# Editing a minibinder against a VapC family toxin

The target was a type II toxin-antitoxin system VapC family toxin from an unclassified Okeania, possibly one domain of it: MSKFVVDANVAIKWVIPEIQTELVLSLLNNQDNLLLVPDFFFPEIGNILWKRVRRGEMNITQAQLSLDTLKSVDIKVFPSEPLIKSALDIAYRINQAVYDCVYLSLAINHQCLMVKSIQN

The starting binder had 63 residues: MRRFIFLQEDPSQLEEAKKAALKLLKEAGIEEVYAVASDGTVWLIRPGETEFVEIDKTFEELQ

The binder's first strand lay along a target strand, making backbone hydrogen bonds with target M114, K116 and I118. The binder's first helix reached target R93 and I94, while its C-terminal loop rested on the target helix bearing L23, S26 and L27. All structures and outcomes here were computed, not measured.

## Variant 1

The binder edits were I5->S, E60->D and Q63->N. Strand residue I5 had packed against target L113 and V115. In the terminal loop, E60 had touched target S26, and Q63 had hydrogen-bonded to target S2, S26 and N33.

The predicted effect was strongly unfavorable for binding, and no reliable pose emerged. Losing the hydrophobic side chain at position 5 was a plausible cause, though the two shortened loop residues may have contributed.

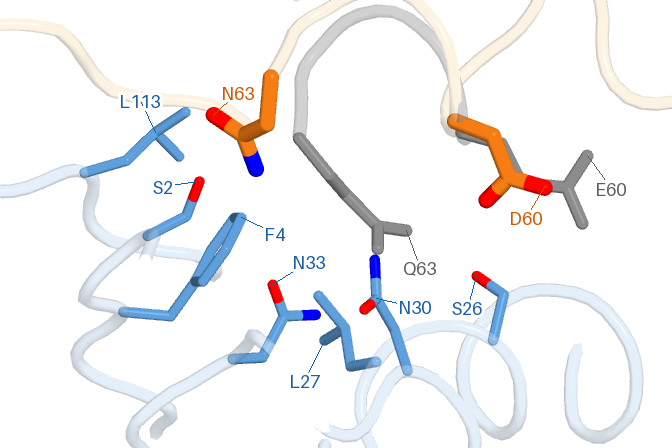
Q63->N and E60->D laid onto the earlier pose near target S26, L27 and N33, with old side chains gray, new ones orange and target residues blue. Here and below, any dashes link polar atoms that lie close in one sampled model; only those that persist from model to model count as bonds in the text.

## Variant 2

Here I5->S came with F59->I and Q63->Y. Binder I5 had sat against the target strand, F59 had covered target L23 and L27, and Q63 had packed on target F4 and L27.

Predicted affinity decreased sharply, and the binder could not be placed with confidence. Sharing serine 5 with the previous variant made that edit a suspect, but neither variant isolated it.

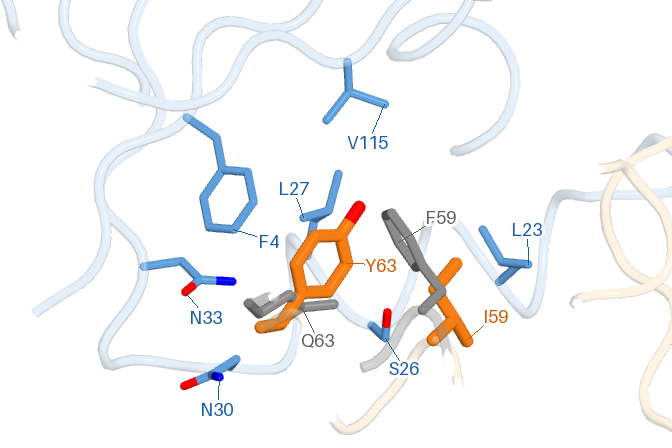
Q63->Y and F59->I laid onto the earlier pose near target F4, L23 and L27.

## Variant 3

R2->M and F4->Y changed the start of the binder's first strand. R2 had only grazed target I108, while binder F4 had packed against target L104, M114 and K116.

The computed call was favorable, and this became the best design so far. Y4 kept the same partners, and M2 settled against target A107, I108 and Q111. Methionine probably suited this largely nonpolar patch better than charged arginine, although tyrosine may also have helped. Elsewhere, binder I5 lost target V115, Q8 lost its backbone bond to target Q20, and E9 no longer sat near the like-charged target E18.

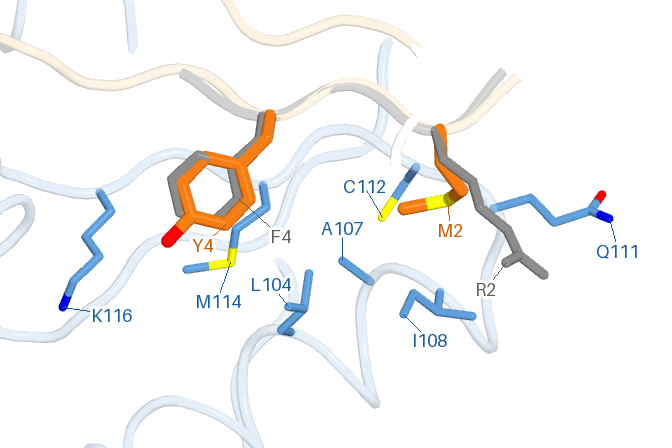
F4->Y and R2->M with target L104, A107, I108 and M114.

## Variant 4

Q13->E and E16->K altered the binder's first helix, where Q13 had packed on target I118 and E16 had just reached it.

Predicted binding was about the same, and the edits were set aside. Binder E13, K16 and A17 all touched target I118, so extra contact there apparently added little.

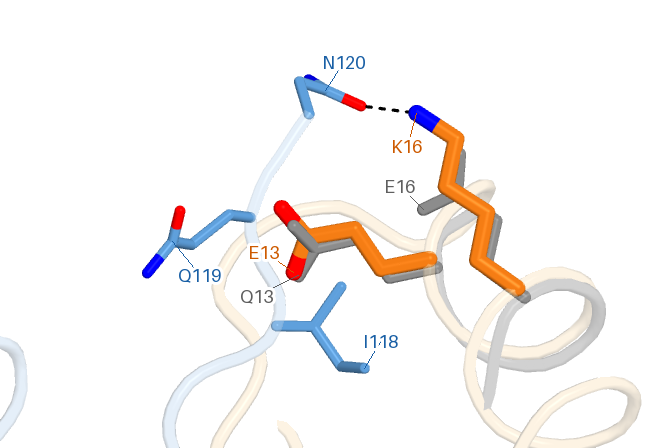
Q13->E and E16->K with target I118, Q119 and N120.

## Variant 5

P11->E replaced a proline in the binder's first helix that had made no lasting target contact.

The modelled effect was favorable for binding, and the edit was carried forward. E11 also stayed clear of the target, while binder R3 lost its packing on target L113 and E9 its salt bridge to target K13. These contacts did not explain the gain.

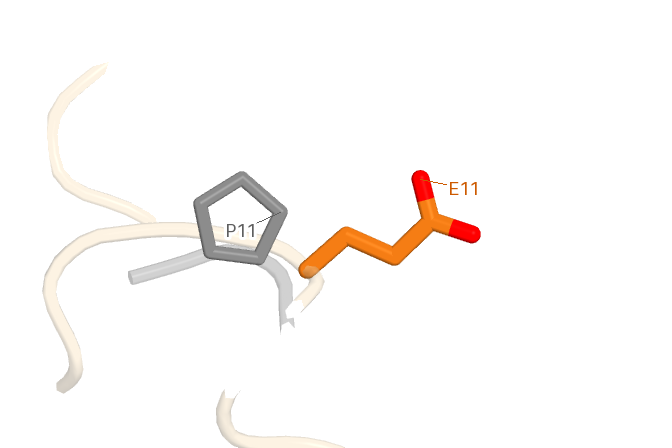
P11->E, with no target residue close enough to draw.

## Variant 6

I45->Q changed a residue in the binder's third strand that had no steady partner on the target.

Predicted affinity decreased. Q45 found no partner either, though binder R3 regained target L113 and E9 returned to target K13 and E18. The interface offered no clear reason for the decline.

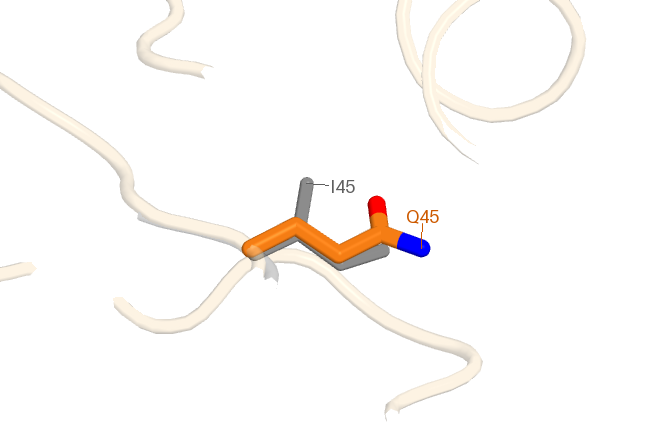
I45->Q, with no target residue within drawing range.

## Variant 7

L7->R edited the binder's pairing strand. Leucine had packed against target V10 and V115 while its backbone bonded to target K116 and I118.

The computed call was strongly unfavorable, with no dependable pose. A long, charged side chain probably could not be accommodated against two valines, which offer nothing to offset the cost of burying a charge.

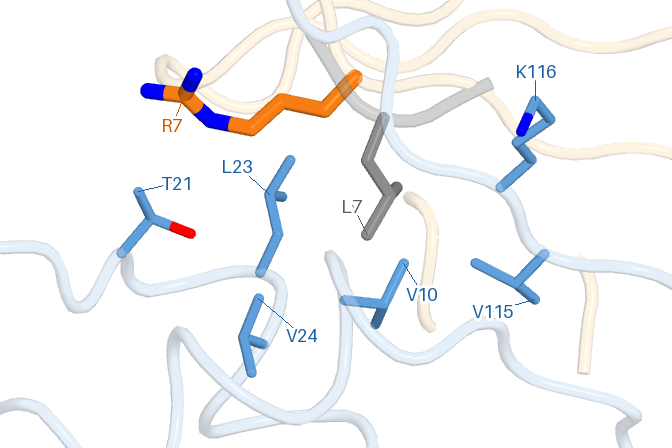
L7->R laid onto the earlier pose near target V10, V24 and V115.

## Variant 8

L7->A was paired with L24->V. Binder L7 had reached target V10 and V115, whereas helix residue L24 had only brushed target I94 and L104.

The pair was flagged as probably much looser than the best design so far, and its placement was uncertain. Alanine likely left the space beside the target valines unfilled, though a cost from L24->V could not be excluded.

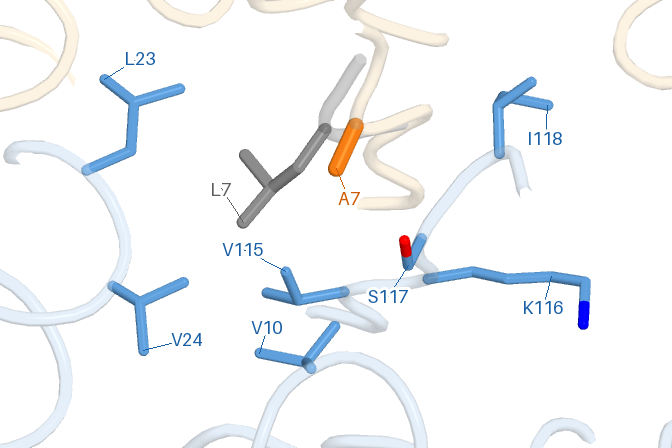
L7->A laid onto the earlier pose near target V10, L23 and V115.

## Variant 9

This variant combined L7->A, E27->Y and Q63->R. L7 had contacted the same target valines, helix residue E27 had leaned on target R93, and Q63 had bonded to target S2, S26 and N33.

The predicted effect on binding was strongly unfavorable. A7 kept its backbone bonds but lost the side-chain packing. Y27 packed on target R93 and made a backbone hydrogen bond to it, while R63 touched target F4 and bonded to the backbone of target S26. Strand pairing seemed insufficient without the leucine, although the other edits clouded that inference.

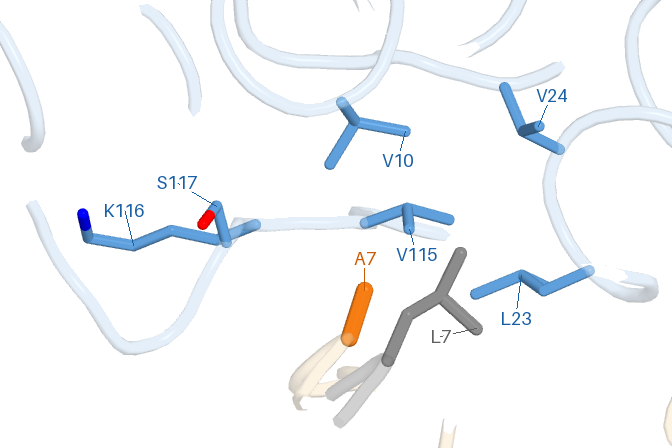
L7->A with target V10, V115 and K116.

## Variant 10

E61->D shortened an acidic residue in the binder's terminal loop that had not steadily touched the target.

Predicted affinity was maintained, and the edit was not kept. D61 likewise made no stable contact, consistent with a conservative change outside the interface.

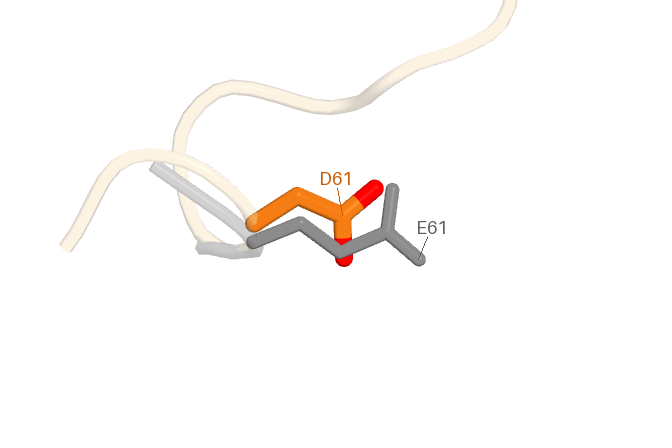
E61->D, with no target residue near enough to show.

## Variant 11

I5->V and F59->D changed two hydrophobic binder residues. I5 had rested on target L113, and F59 on target L23 and L27.

The computed verdict was strongly unfavorable, and no trustworthy pose was found. Aspartate was probably a poor partner for two leucines, but trimming position 5 may also have mattered.

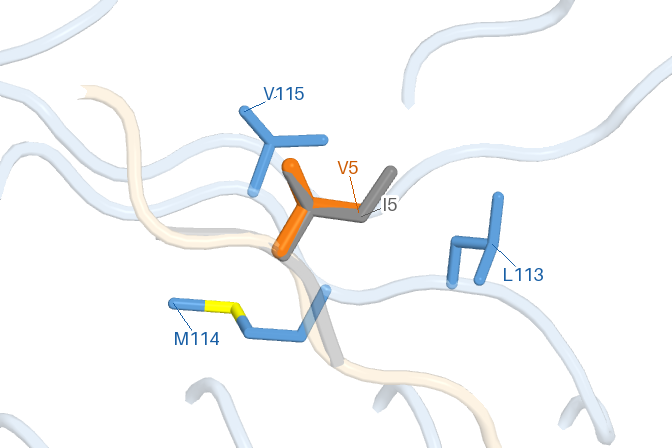
I5->V with target L113, M114 and V115.

## Variant 12

Y4->N replaced the binder ring that had lain against target L104, M114 and K116.

The prediction was much looser binding than for the best design so far, without a settled pose. Phenylalanine and tyrosine had both packed here, suggesting that small, polar asparagine lacked the surface needed to cover these long side chains.

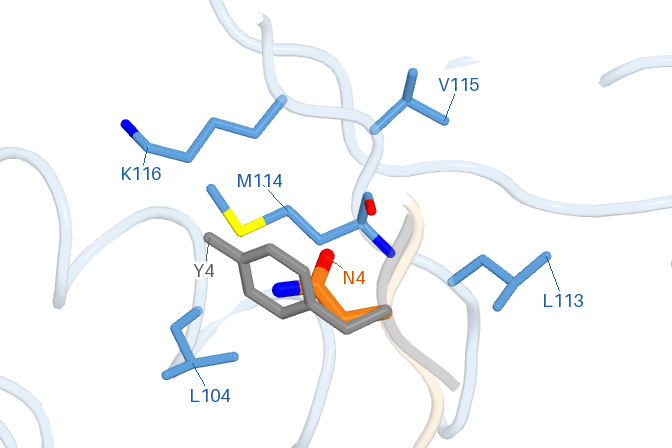
Y4->N with target L104, M114 and K116.

## Variant 13

F59->L exchanged the binder ring on target L23 and L27 for an aliphatic side chain.

The predicted effect was neutral for binding, and F59 stayed. L59 reached both leucines, while binder Q63 rearranged its hydrogen bonds. Position 59 thus appeared to need hydrophobic bulk more than an aromatic ring.

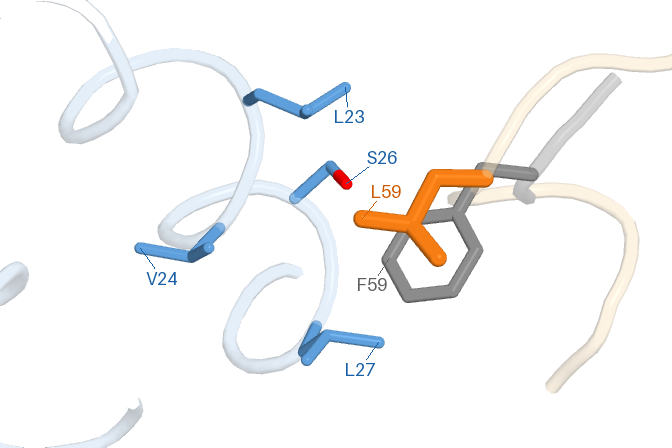
F59->L with target L23, S26 and L27.

## Variant 14

F6->Y came with E16->D. Strand residue F6 had packed on target I118, and E16 had lightly touched target I118 and Q119.

Modelled affinity fell steeply. Y6 contacted target K116 as well as I118, and D16 had no steady partner. The added hydroxyl or aspartate's low helix propensity might have been costly, but the contacts did not account for so large a drop.

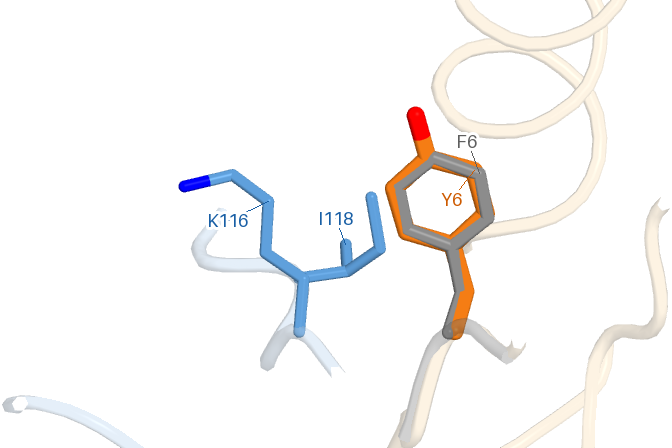
F6->Y with target K116 and I118.

## Variant 15

The edits were R3->H, F6->L and S38->N. Binder R3 had paired through its backbone with target M114, F6 had covered target I118, and loop residue S38 had skimmed target T21 and L23.

The computed call was strongly unfavorable. H3 added packing on target L113 and N38 changed little, but L6 lost target I118. Binder M2 and I5 also lost target Q111 and L113, respectively. Poorer packing along the strand was a possible cause, with no single edit isolated.

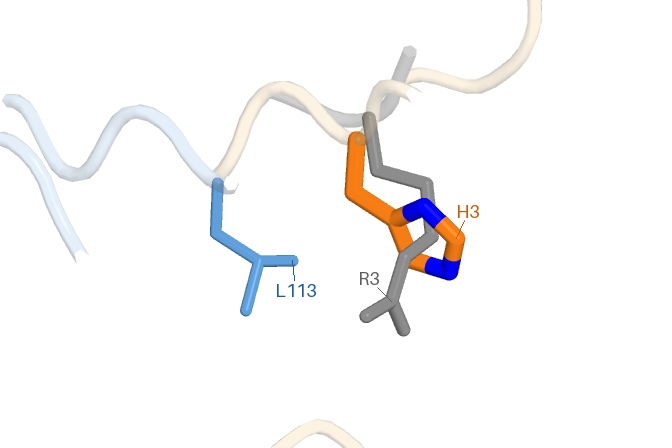
R3->H with target L113.

## Variant 16

Q8->I, K19->E and I45->Q were made together. Q8, at the end of the binder's pairing strand, had touched target I118. Binder K19 and I45 had no steady target contacts.

The variant was flagged as probably tighter than the best design so far, and all three edits were carried forward. I8 packed on target I118 and made a backbone hydrogen bond to target Q20, while binder Q63 lost target S2 and F4. Matching one isoleucine with another may have helped, as may the charge reversal at position 19. I45->Q had been unfavorable alone, making it a less likely source of the gain.

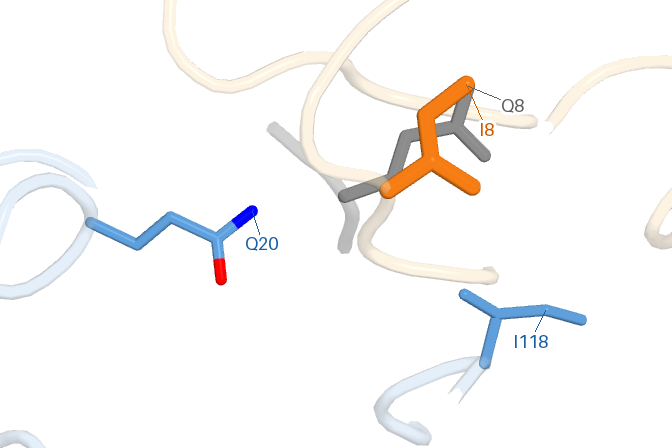
Q8->I with target Q20 and I118.

## Variant 17

Q63->L changed the binder's last residue, which had hydrogen-bonded to target S26 and N33 and packed on target L27.

The predicted effect on binding was neutral, so Q63 remained. L63 packed against target F4, S26 and L27, and its backbone bonded to target S2. These contacts plausibly offset the lost side-chain hydrogen bonds.

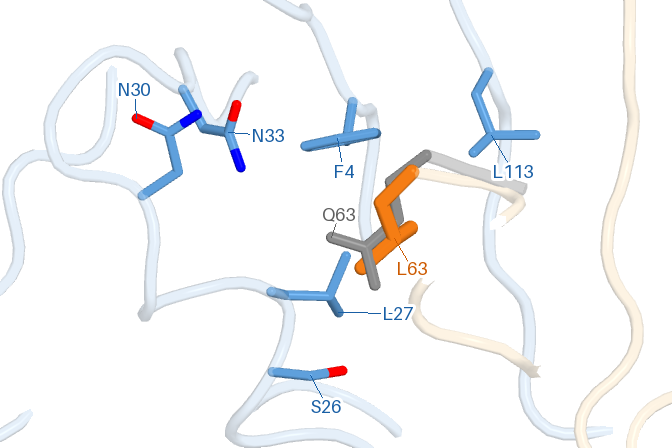
Q63->L with target F4, S26, L27 and N33.

## Variant 18

L7->V shortened the binder side chain that had packed on target V10 and V115.

Predicted affinity decreased. V7 preserved the strand pairing but packed on target Q20 and V24 instead, and binder S38 lost a hydrogen bond to target Q20. Contacts regained by binder R3 and Q63 did not compensate. As with alanine, a nonpolar side chain seemed insufficient without leucine's reach.

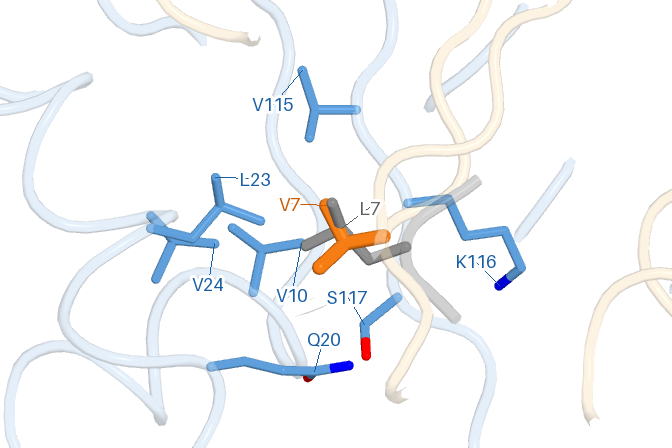
L7->V with target V10, Q20, V24 and V115.

## Variant 19

I5->Q, L24->V and E60->S were combined. Binder I5 had packed on target L113 and V115, L24 had grazed target I94 and L104, and E60 had touched target S26.

The computed call was strongly unfavorable, leaving the pose unresolved. This again suggested that a polar residue did not suit position 5, although that position was never edited alone.

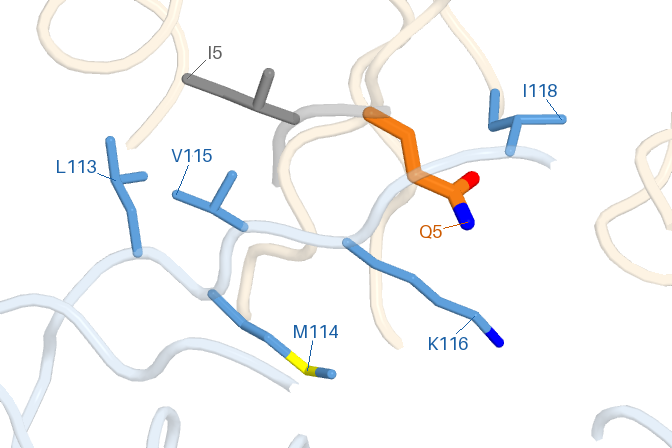
I5->Q with target L113, M114 and V115.

## The final design and what the target wants

Variant 16 was the overall best, with far better predicted binding than the start. It carried R2->M, F4->Y, Q8->I, P11->E, K19->E and I45->Q: MMRYIFLIEDESQLEEAKEAALKLLKEAGIEEVYAVASDGTVWLQRPGETEFVEIDKTFEELQ

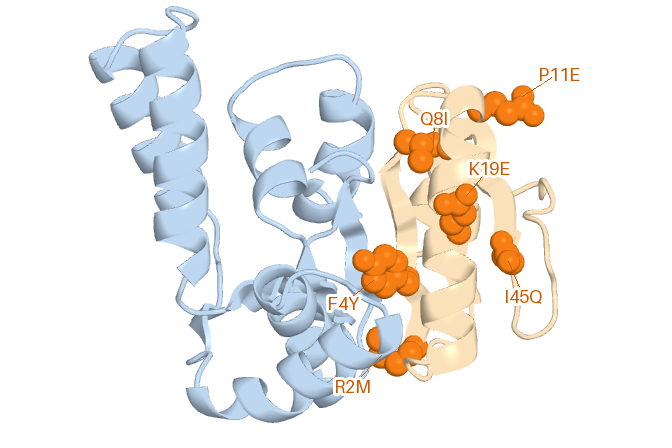
The final complex, with the target pale blue, the binder pale orange and side chains that differ from the start as orange spheres.

The predictions favored a binder strand paired with target M114, K116 and I118 and lined with well-fitting hydrophobic side chains. The clearest preferences were leucine at binder position 7, reaching target V10 and V115, and an aromatic ring at position 4. Combined edits gave more tentative support to methionine at 2, isoleucine at 5 and 8, and phenylalanine at 6. In the binder's terminal loop, position 59 accepted phenylalanine or leucine, and position 63 glutamine or leucine. Glutamate was favored over proline at 11, for reasons the contacts did not reveal.

The predictions argued against shortening or charging binder position 7 and against a small polar residue at 4. With less certainty, they also discouraged polar residues at 5 and an acidic one at 59.